The target is 3-aminobutyryl-CoA ammonia lyase from the Terrabacteria group.

Target sequence (possibly one domain): MPSLIRVRMSAHDAHYGGNLVDGARVLQLFGDVCTEICIRNDGDEGLFRAYRDIEFLAPVYAGDYLEVRGELTRVGRTSRDILLTAHKVIAADYEQGDSCARVLDEPVLVCKATGICVVTADRQKRSG

Starting minibinder: GGGDDEEEAALYARLREEIREVVDPRVEIVEVARAGNLLLVQLFGDNVFYGKARPLDEIDIRDFDAVRRLGAELNAKLMRRIEEAERARAQ

Co-folded model of the target and the binder:
């Protein structure tokens, strides 16, 4: 049950020096991916309960493009464990120019986590 | 806005100070912030980045010894990642 969102990081997402994007923005995107996976598996958006093992592994700057992925790794009676990754696939290239960017030969992993969502039995509209 | 925002801002400024105490002087502390129920801490040094998020129900952020232990853990992981990056470039 994979999910993929591709998004461009805007200046509104960067509140720290050097156009650095807030860690919270990546986590918002992880939340969107979790919701999609619950919809695909259960027919319900579910309730986000927690993250586990969140690591930020590379900086994200305004102008970068991220691909944010989720993969269902465990289905309990009501709980769903989701492996979440965010990769930078296009990097802003400020040294070449204000509007320059570079398509990366290899995506760079910028964040990973496990998301834990719950869909109660009465909300499960399909068998996943 | 208001007094709660000022108290929270002061707390997170203090957390940054506490983390500064245990992080290598050459390392930049790029984020110490709240995101929902999470404390986010991100470090950057020698072109290497490392950060983590901790649930606020798993760390008492007013226990500054606990916050310094978190900072030291992240610093150690950052230093290991710097070492790994240097080894990879040397090949």
């Amino acid at each position: 049950m994979p999910s993929l969102i591709r998004v461009r990081m805007s200046a509104h997402d960067a509140h720290y020096g050097g156009n650095l994007v807030d860690g919270a923005r990546v986590l918002q995107l992880f939340g969107d991916v979790c919701t999609e996976i619950c919809i695909r598996n259960d027919g319900d958006e579910g309730l986000f309960r927690a993250y586990r093992d969140i690591e930020f592994l590379a900086p994200v700057y305004a102008g970068d493009y991220l691909e944010v992925r989720g993969e269902l790794t465990r289905v309990g009676r009501t709980s769903r464990d989701i492996l979440l990754t965010a990769h930078k696939v296009i990097a802003a290239d400020y040294e070449q120019g204000d509007s320059c960017a570079r398509v990366l030969d290899e995506p760079v992993l910028v964040c990973k986590a496990t998301g834990i969502c719950v869909v109660t039995a009465d909300r499960q509209k399909r068998s996943g | 806005g208001g007094g709660d925002d000022e108290e929270e801002a002061a707390l997170y400024a203090r957390l940054r100070e506490e983390i500064r105490e245990v992080v290598d002087p050459r390392v930049e502390i790029v984020e110490v912030a709240r995101a929902g129920n999470l404390l986010l801490v991100q470090l950057f040094g020698d072109n290497v980045f490392y950060g983590k998020a901790r649930p606020l129900d798993e760390i008492d952020i007013r226990d500054f010894d606990a916050v310094r232990r978190l900072g030291a853990e992240l610093n150690a992981k950052l230093m290991r990642r710097i070492e790994e990056a240097e080894r990879a470039r040397a090949q």

All structures and binding effects described here were computed, and none was measured in a laboratory.

## Mutant 1: A33I/L40M

A33I/L40M was predicted to make the binder far inferior to the starting design. On the binder's first strand, I33 rested against target Y16, which alanine had only grazed. On the second, M40 kept target G23 and F56 but traded L27 for A24. Binder E31 also lost its hydrogen bond to target Y16, and binder V30 left target L20, suggesting that the new side chains displaced their neighbours.

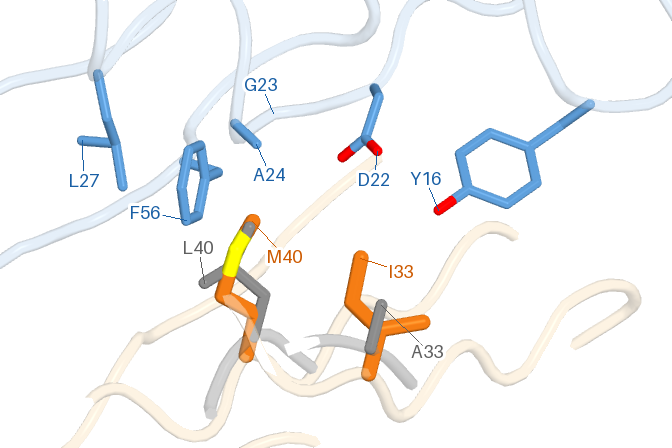
A33I/L40M near target Y16, A24, L27 and F56, with old side chains gray, new ones orange and target residues blue. Throughout, dashed lines are the polar contacts of just the one model drawn; the text counts only contacts that most of the models share.

## Mutant 2: E31Q/Q42M

Modelling placed E31Q/Q42M about level with the running best, still the starting design. Binder E31 had sat near the likewise negative target D22, whereas neutral Q31 hydrogen-bonded to both D22 and Y16. On the second strand, M42 kept target F56 and added G23, while binder A53 gained a backbone hydrogen bond to target I54. These plausible gains leave the tie unexplained.

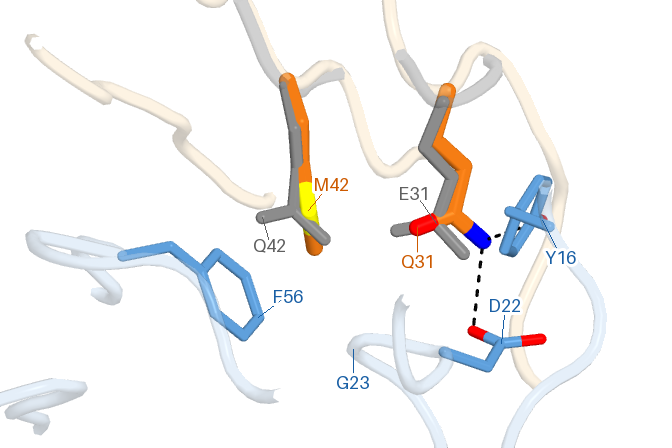
E31Q/Q42M beside target Y16, D22, G23 and F56.

## Mutant 3: F49I/A53W

The F49I/A53W variant was a far weaker predicted binder than the running best. On the binder's third strand, F49 had covered target F56 through P59, and A53 had touched target I54. The mutant could not be placed reliably. Losing the aromatic ring, crowding in a tryptophan, or both could have been responsible.

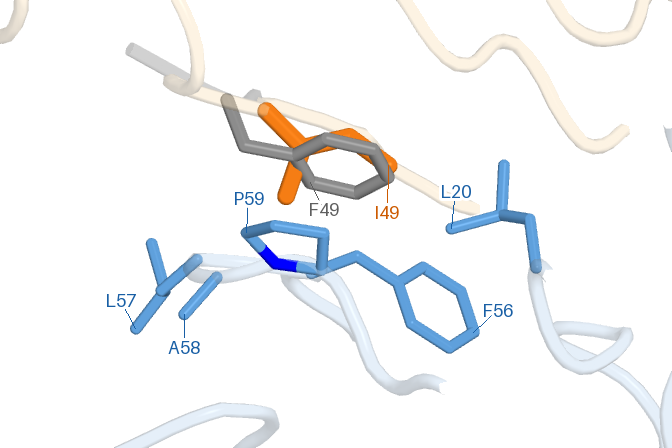
F49I beside target F56, L57, A58 and P59.

## Mutant 4: A53D

The expected effect of A53D was much weaker binding. No dependable complex emerged. The alanine methyl had lain against target I54, so aspartate probably put a charge on a nonpolar surface that could not compensate for its lost hydration.

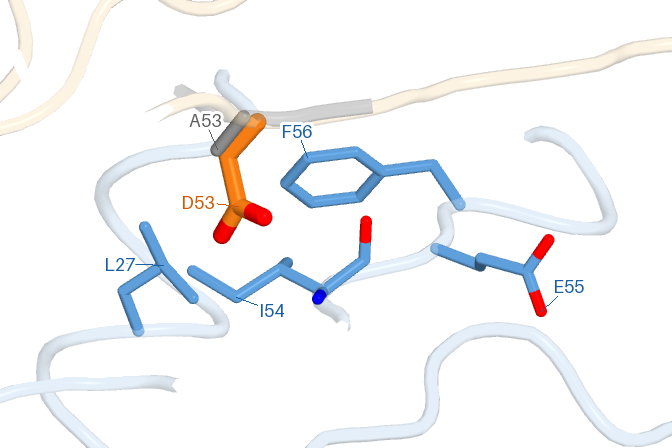
A53D overlaid on the earlier pose, near target L27, I54, E55 and F56.

## Mutant 5: E31I/F49R

In predicted binding, E31I/F49R was inferior to the running best. I31 still touched target Y16 but could not hydrogen-bond to it. R49 reached the target V21 backbone and kept A58 and P59, but gave up F56 and L57. Packing shifted elsewhere too: binder F44 picked up target L20 and P59, while binder V30, A35 and L38 lost contacts. Neither substitution could be blamed alone.

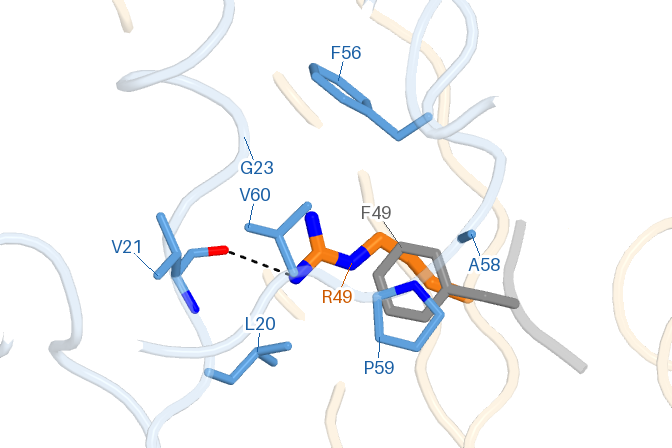
F49R among target V21, F56, A58 and P59.

## Mutant 6: L40M/Y50E

The computation put L40M/Y50E far below the running best. Its binding geometry was uncertain. Binder L40 had contacted target G23, L27 and F56, and third-strand Y50 had hydrogen-bonded to target E55 while lying against L57. Glutamate may have repelled E55, although the methionine could also have contributed.

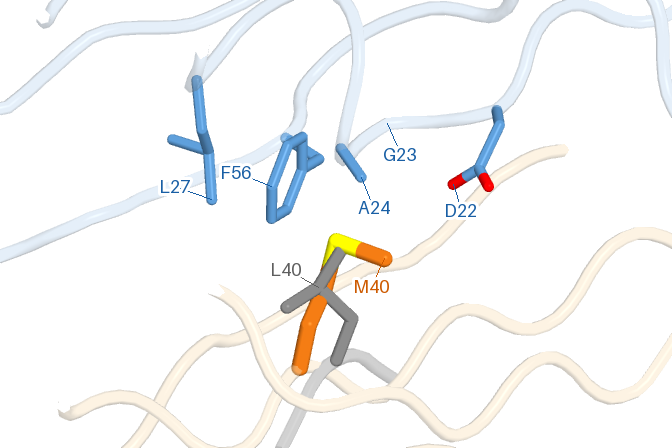
L40M near target G23, A24, L27 and F56.

## Mutant 7: G51R

Set against the running best, G51R was modelled as a much weaker binder. Binder G51 had formed a backbone hydrogen bond with target F56, joining the third strand to a target strand. With arginine there was no trustworthy placement, perhaps because such close pairing left no room for a large side chain.

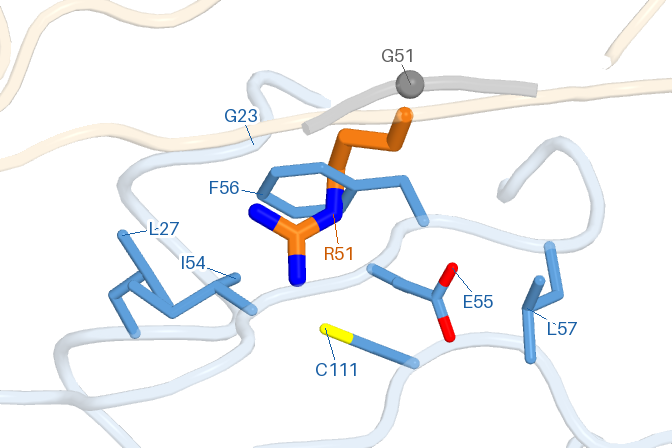
G51R overlaid on the earlier pose, near target G23, L27, I54 and F56.

## Mutant 8: Q42I/G51F

With Q42I/G51F, binding was expected to become far weaker. Both original residues had contacted target F56, and the mutant's position was left unresolved. Crowding at binder position 51 would again fit, this time without a charge, but Q42I was not tested separately.

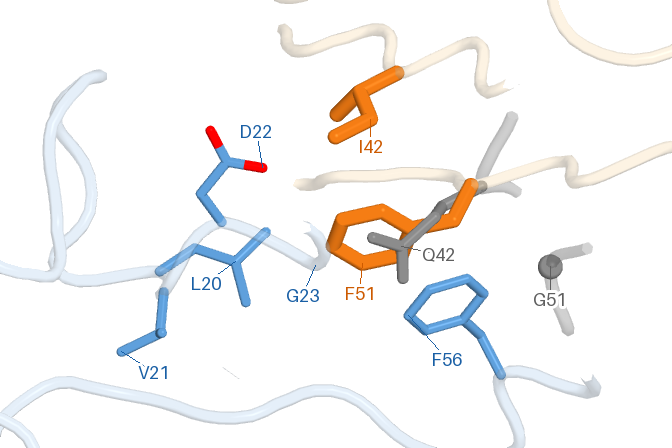
Q42I/G51F near target V21, G23 and F56.

## Mutant 9: L38F/F49Q

L38F/F49Q left the binder inferior to the running best in the prediction. On the second strand, F38 touched target Y51 and I54, as leucine had. Q49 kept target A58 and P59 but lost F56 and L57. Arginine had lost the same pair, suggesting that the flat phenylalanine ring covered this patch better than flexible polar chains.

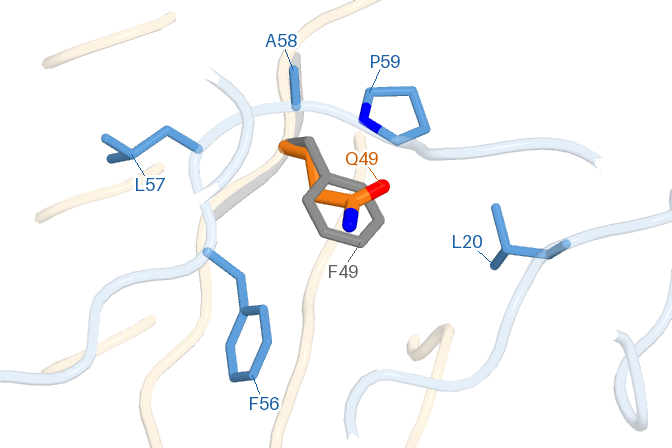
F49Q beside target F56, L57, A58 and P59.

## Mutant 10: G51H/K52Q

Modelling ranked G51H/K52Q far beneath the running best. It gave no reliable arrangement to inspect. Binder K52 had only brushed target I54, E55 and F56, so bulk at the neighbouring glycine was the likelier cause, though unproven by this pair.

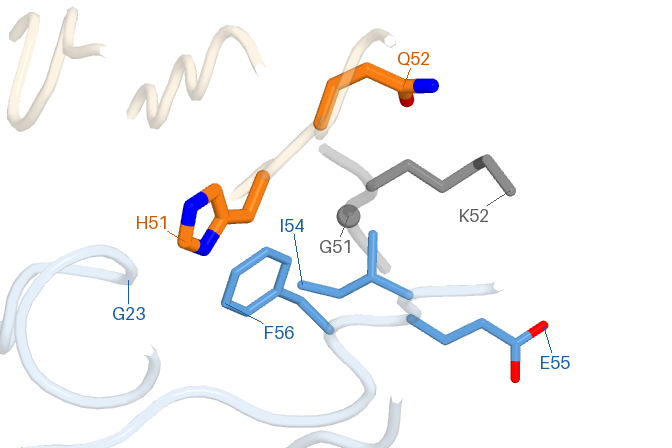
G51H/K52Q alongside target I54, E55 and F56.

## Mutant 11: Y50N/A53L

The Y50N/A53L variant was computed to bind much more weakly than the running best. Its contacts could not be established. Asparagine may have been too short to replace tyrosine against target E55 and L57, and leucine, although nonpolar, may have been too large beside target I54.

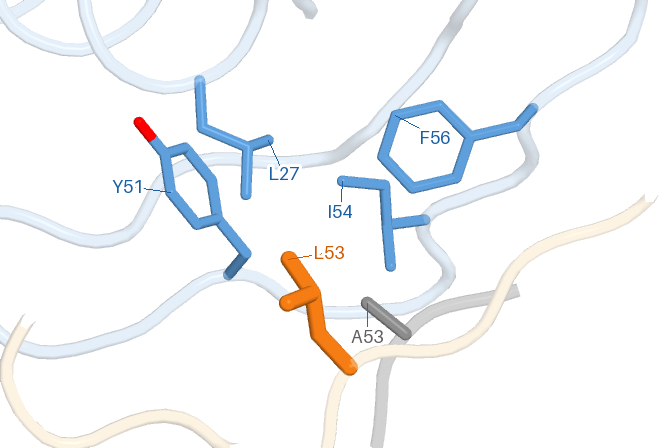
A53L near target L27, Y51, I54 and F56.

## Mutant 12: E31Q/L40I

The predicted effect of E31Q/L40I was stronger binding, and it became the running best. Q31 again replaced the like-charge approach to target D22 with a hydrogen bond, keeping its bond to Y16. The beta-branched I40 retained target F56 and exchanged G23 and L27 for A24. The backbone bond between binder A53 and target I54 also reappeared. Since E31Q had only tied when paired with Q42M, its partner substitution seemed to matter, but neither change here was isolated.

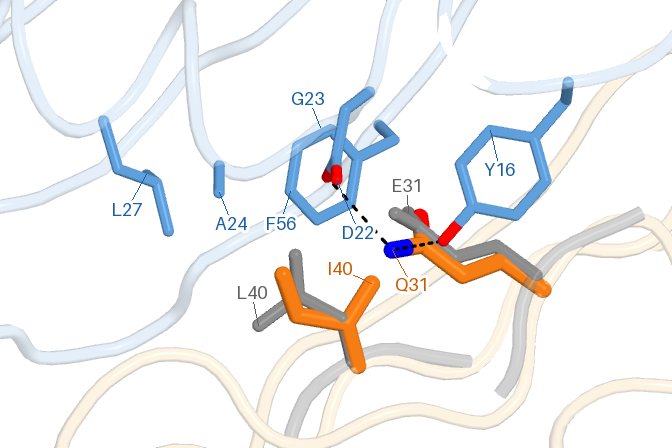
E31Q/L40I near target Y16, D22, A24 and F56.

## Mutant 13: E73K

In computed binding, E73K left the design roughly on par with the running best, and it was not kept. Neither side chain at this position on the binder's second helix made lasting contact with the target, which probably made the charge reversal unimportant.

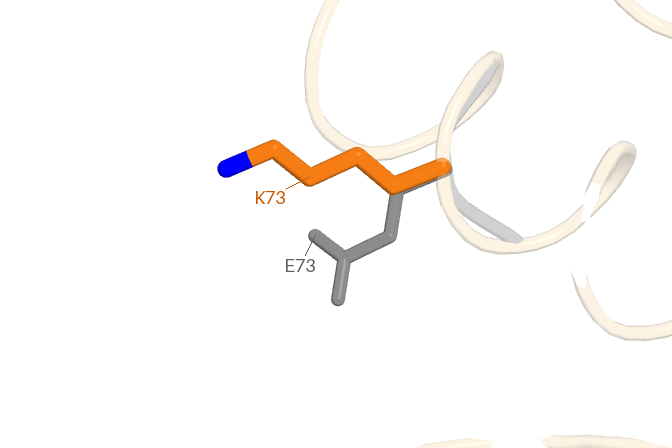
E73K, with no target residue close enough to draw.

## Mutant 14: I40L/Q42K

The prediction placed I40L/Q42K far below the running best. L40 moved from target A24 back to G23, both substituted residues still touched target F56, and binder V30 lost target L20. Reverting position 40 may have undone part of the earlier gain, and lysine found no hydrogen-bond partner on the target, but these modest changes did not fully explain so large a drop.

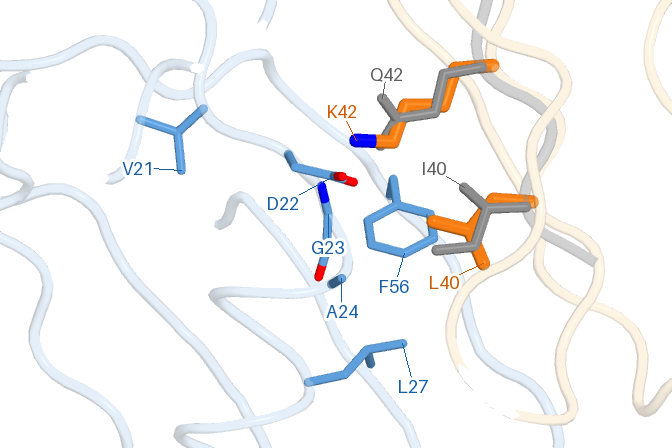
I40L/Q42K near target G23, A24 and F56.

## Mutant 15: Q42R

Q42R, set against the running best, was a stronger predicted binder and was carried forward with E31Q/L40I. Arginine preserved glutamine's contact with target F56 and added a hydrogen bond to the target V21 backbone. Its length and guanidinium group plausibly let it reach a carbonyl that glutamine and lysine had not engaged.

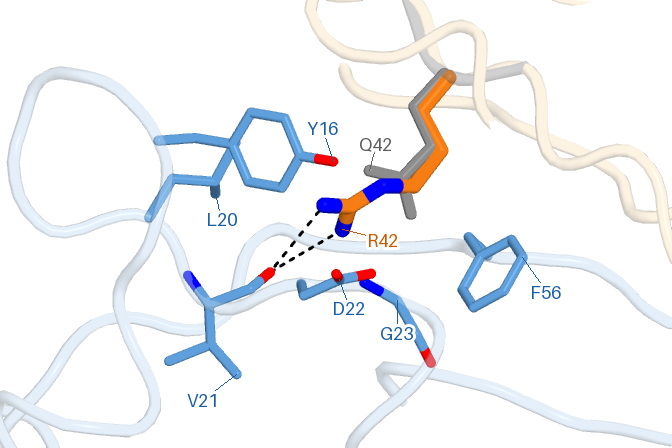
Q42R near target V21, D22 and F56.

## Mutant 16: V23L/G45K

V23L/G45K was expected to leave binding about unchanged, and the running best stayed. Binder position 23 lay in a loop and position 45 on the second strand. Neither engaged the target consistently before or after, so the added bulk and charge apparently had little to act on.

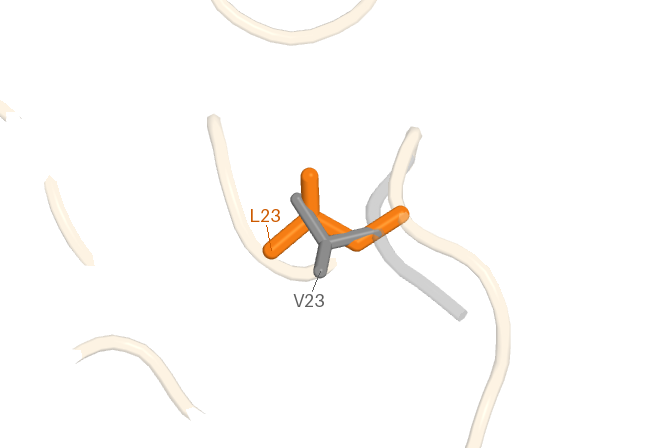
V23L, with no target residue within drawing range.

## Mutant 17: N47G

N47G made the binder about equal to the running best in the model and was not adopted. This binder loop position had no persistent target contact as asparagine or glycine, consistent with a side chain that the interface did not need.

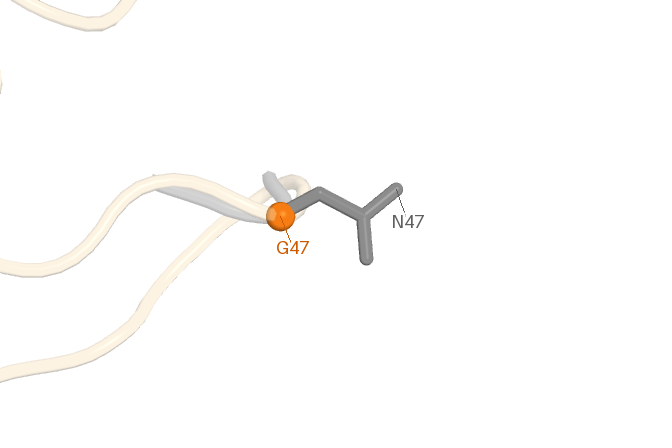
N47G, with no target residue near enough to show.

## The overall best and its lessons

The best design carried E31Q/L40I/Q42R. It was predicted to bind far better than the starting design, with a confidently modelled interface.

Final sequence: GGGDDEEEAALYARLREEIREVVDPRVEIVQVARAGNLLIVRLFGDNVFYGKARPLDEIDIRDFDAVRRLGAELNAKLMRRIEEAERARAQ

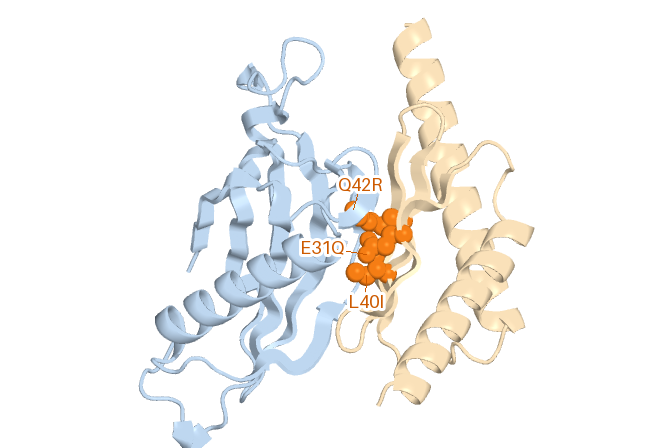
The final complex, with the target pale blue, the binder pale orange and the E31Q/L40I/Q42R side chains as orange spheres.

The predictions favored a binder strand paired with the target's I54 to P59 stretch. Binder G51 and A53 supplied backbone hydrogen bonds, aromatic F49 and Y50 covered the adjoining surface, and helical R81 bonded to the target L57 backbone. Nonpolar binder residues added packing: V30 on target L20, L38 on target Y51 and I54, and I40 on target A24 and F56. For polar contacts, the favored combination was a neutral amide at binder position 31, facing target Y16 and D22, and arginine at 42, reaching the target V21 backbone.

On the binder, the predictions argued against bulk at 51 and a negative charge at 53. Paired substitutions also cautioned, less directly, against enlarging 53, putting methionine at 40, or giving up the aromatic rings at 49 and 50.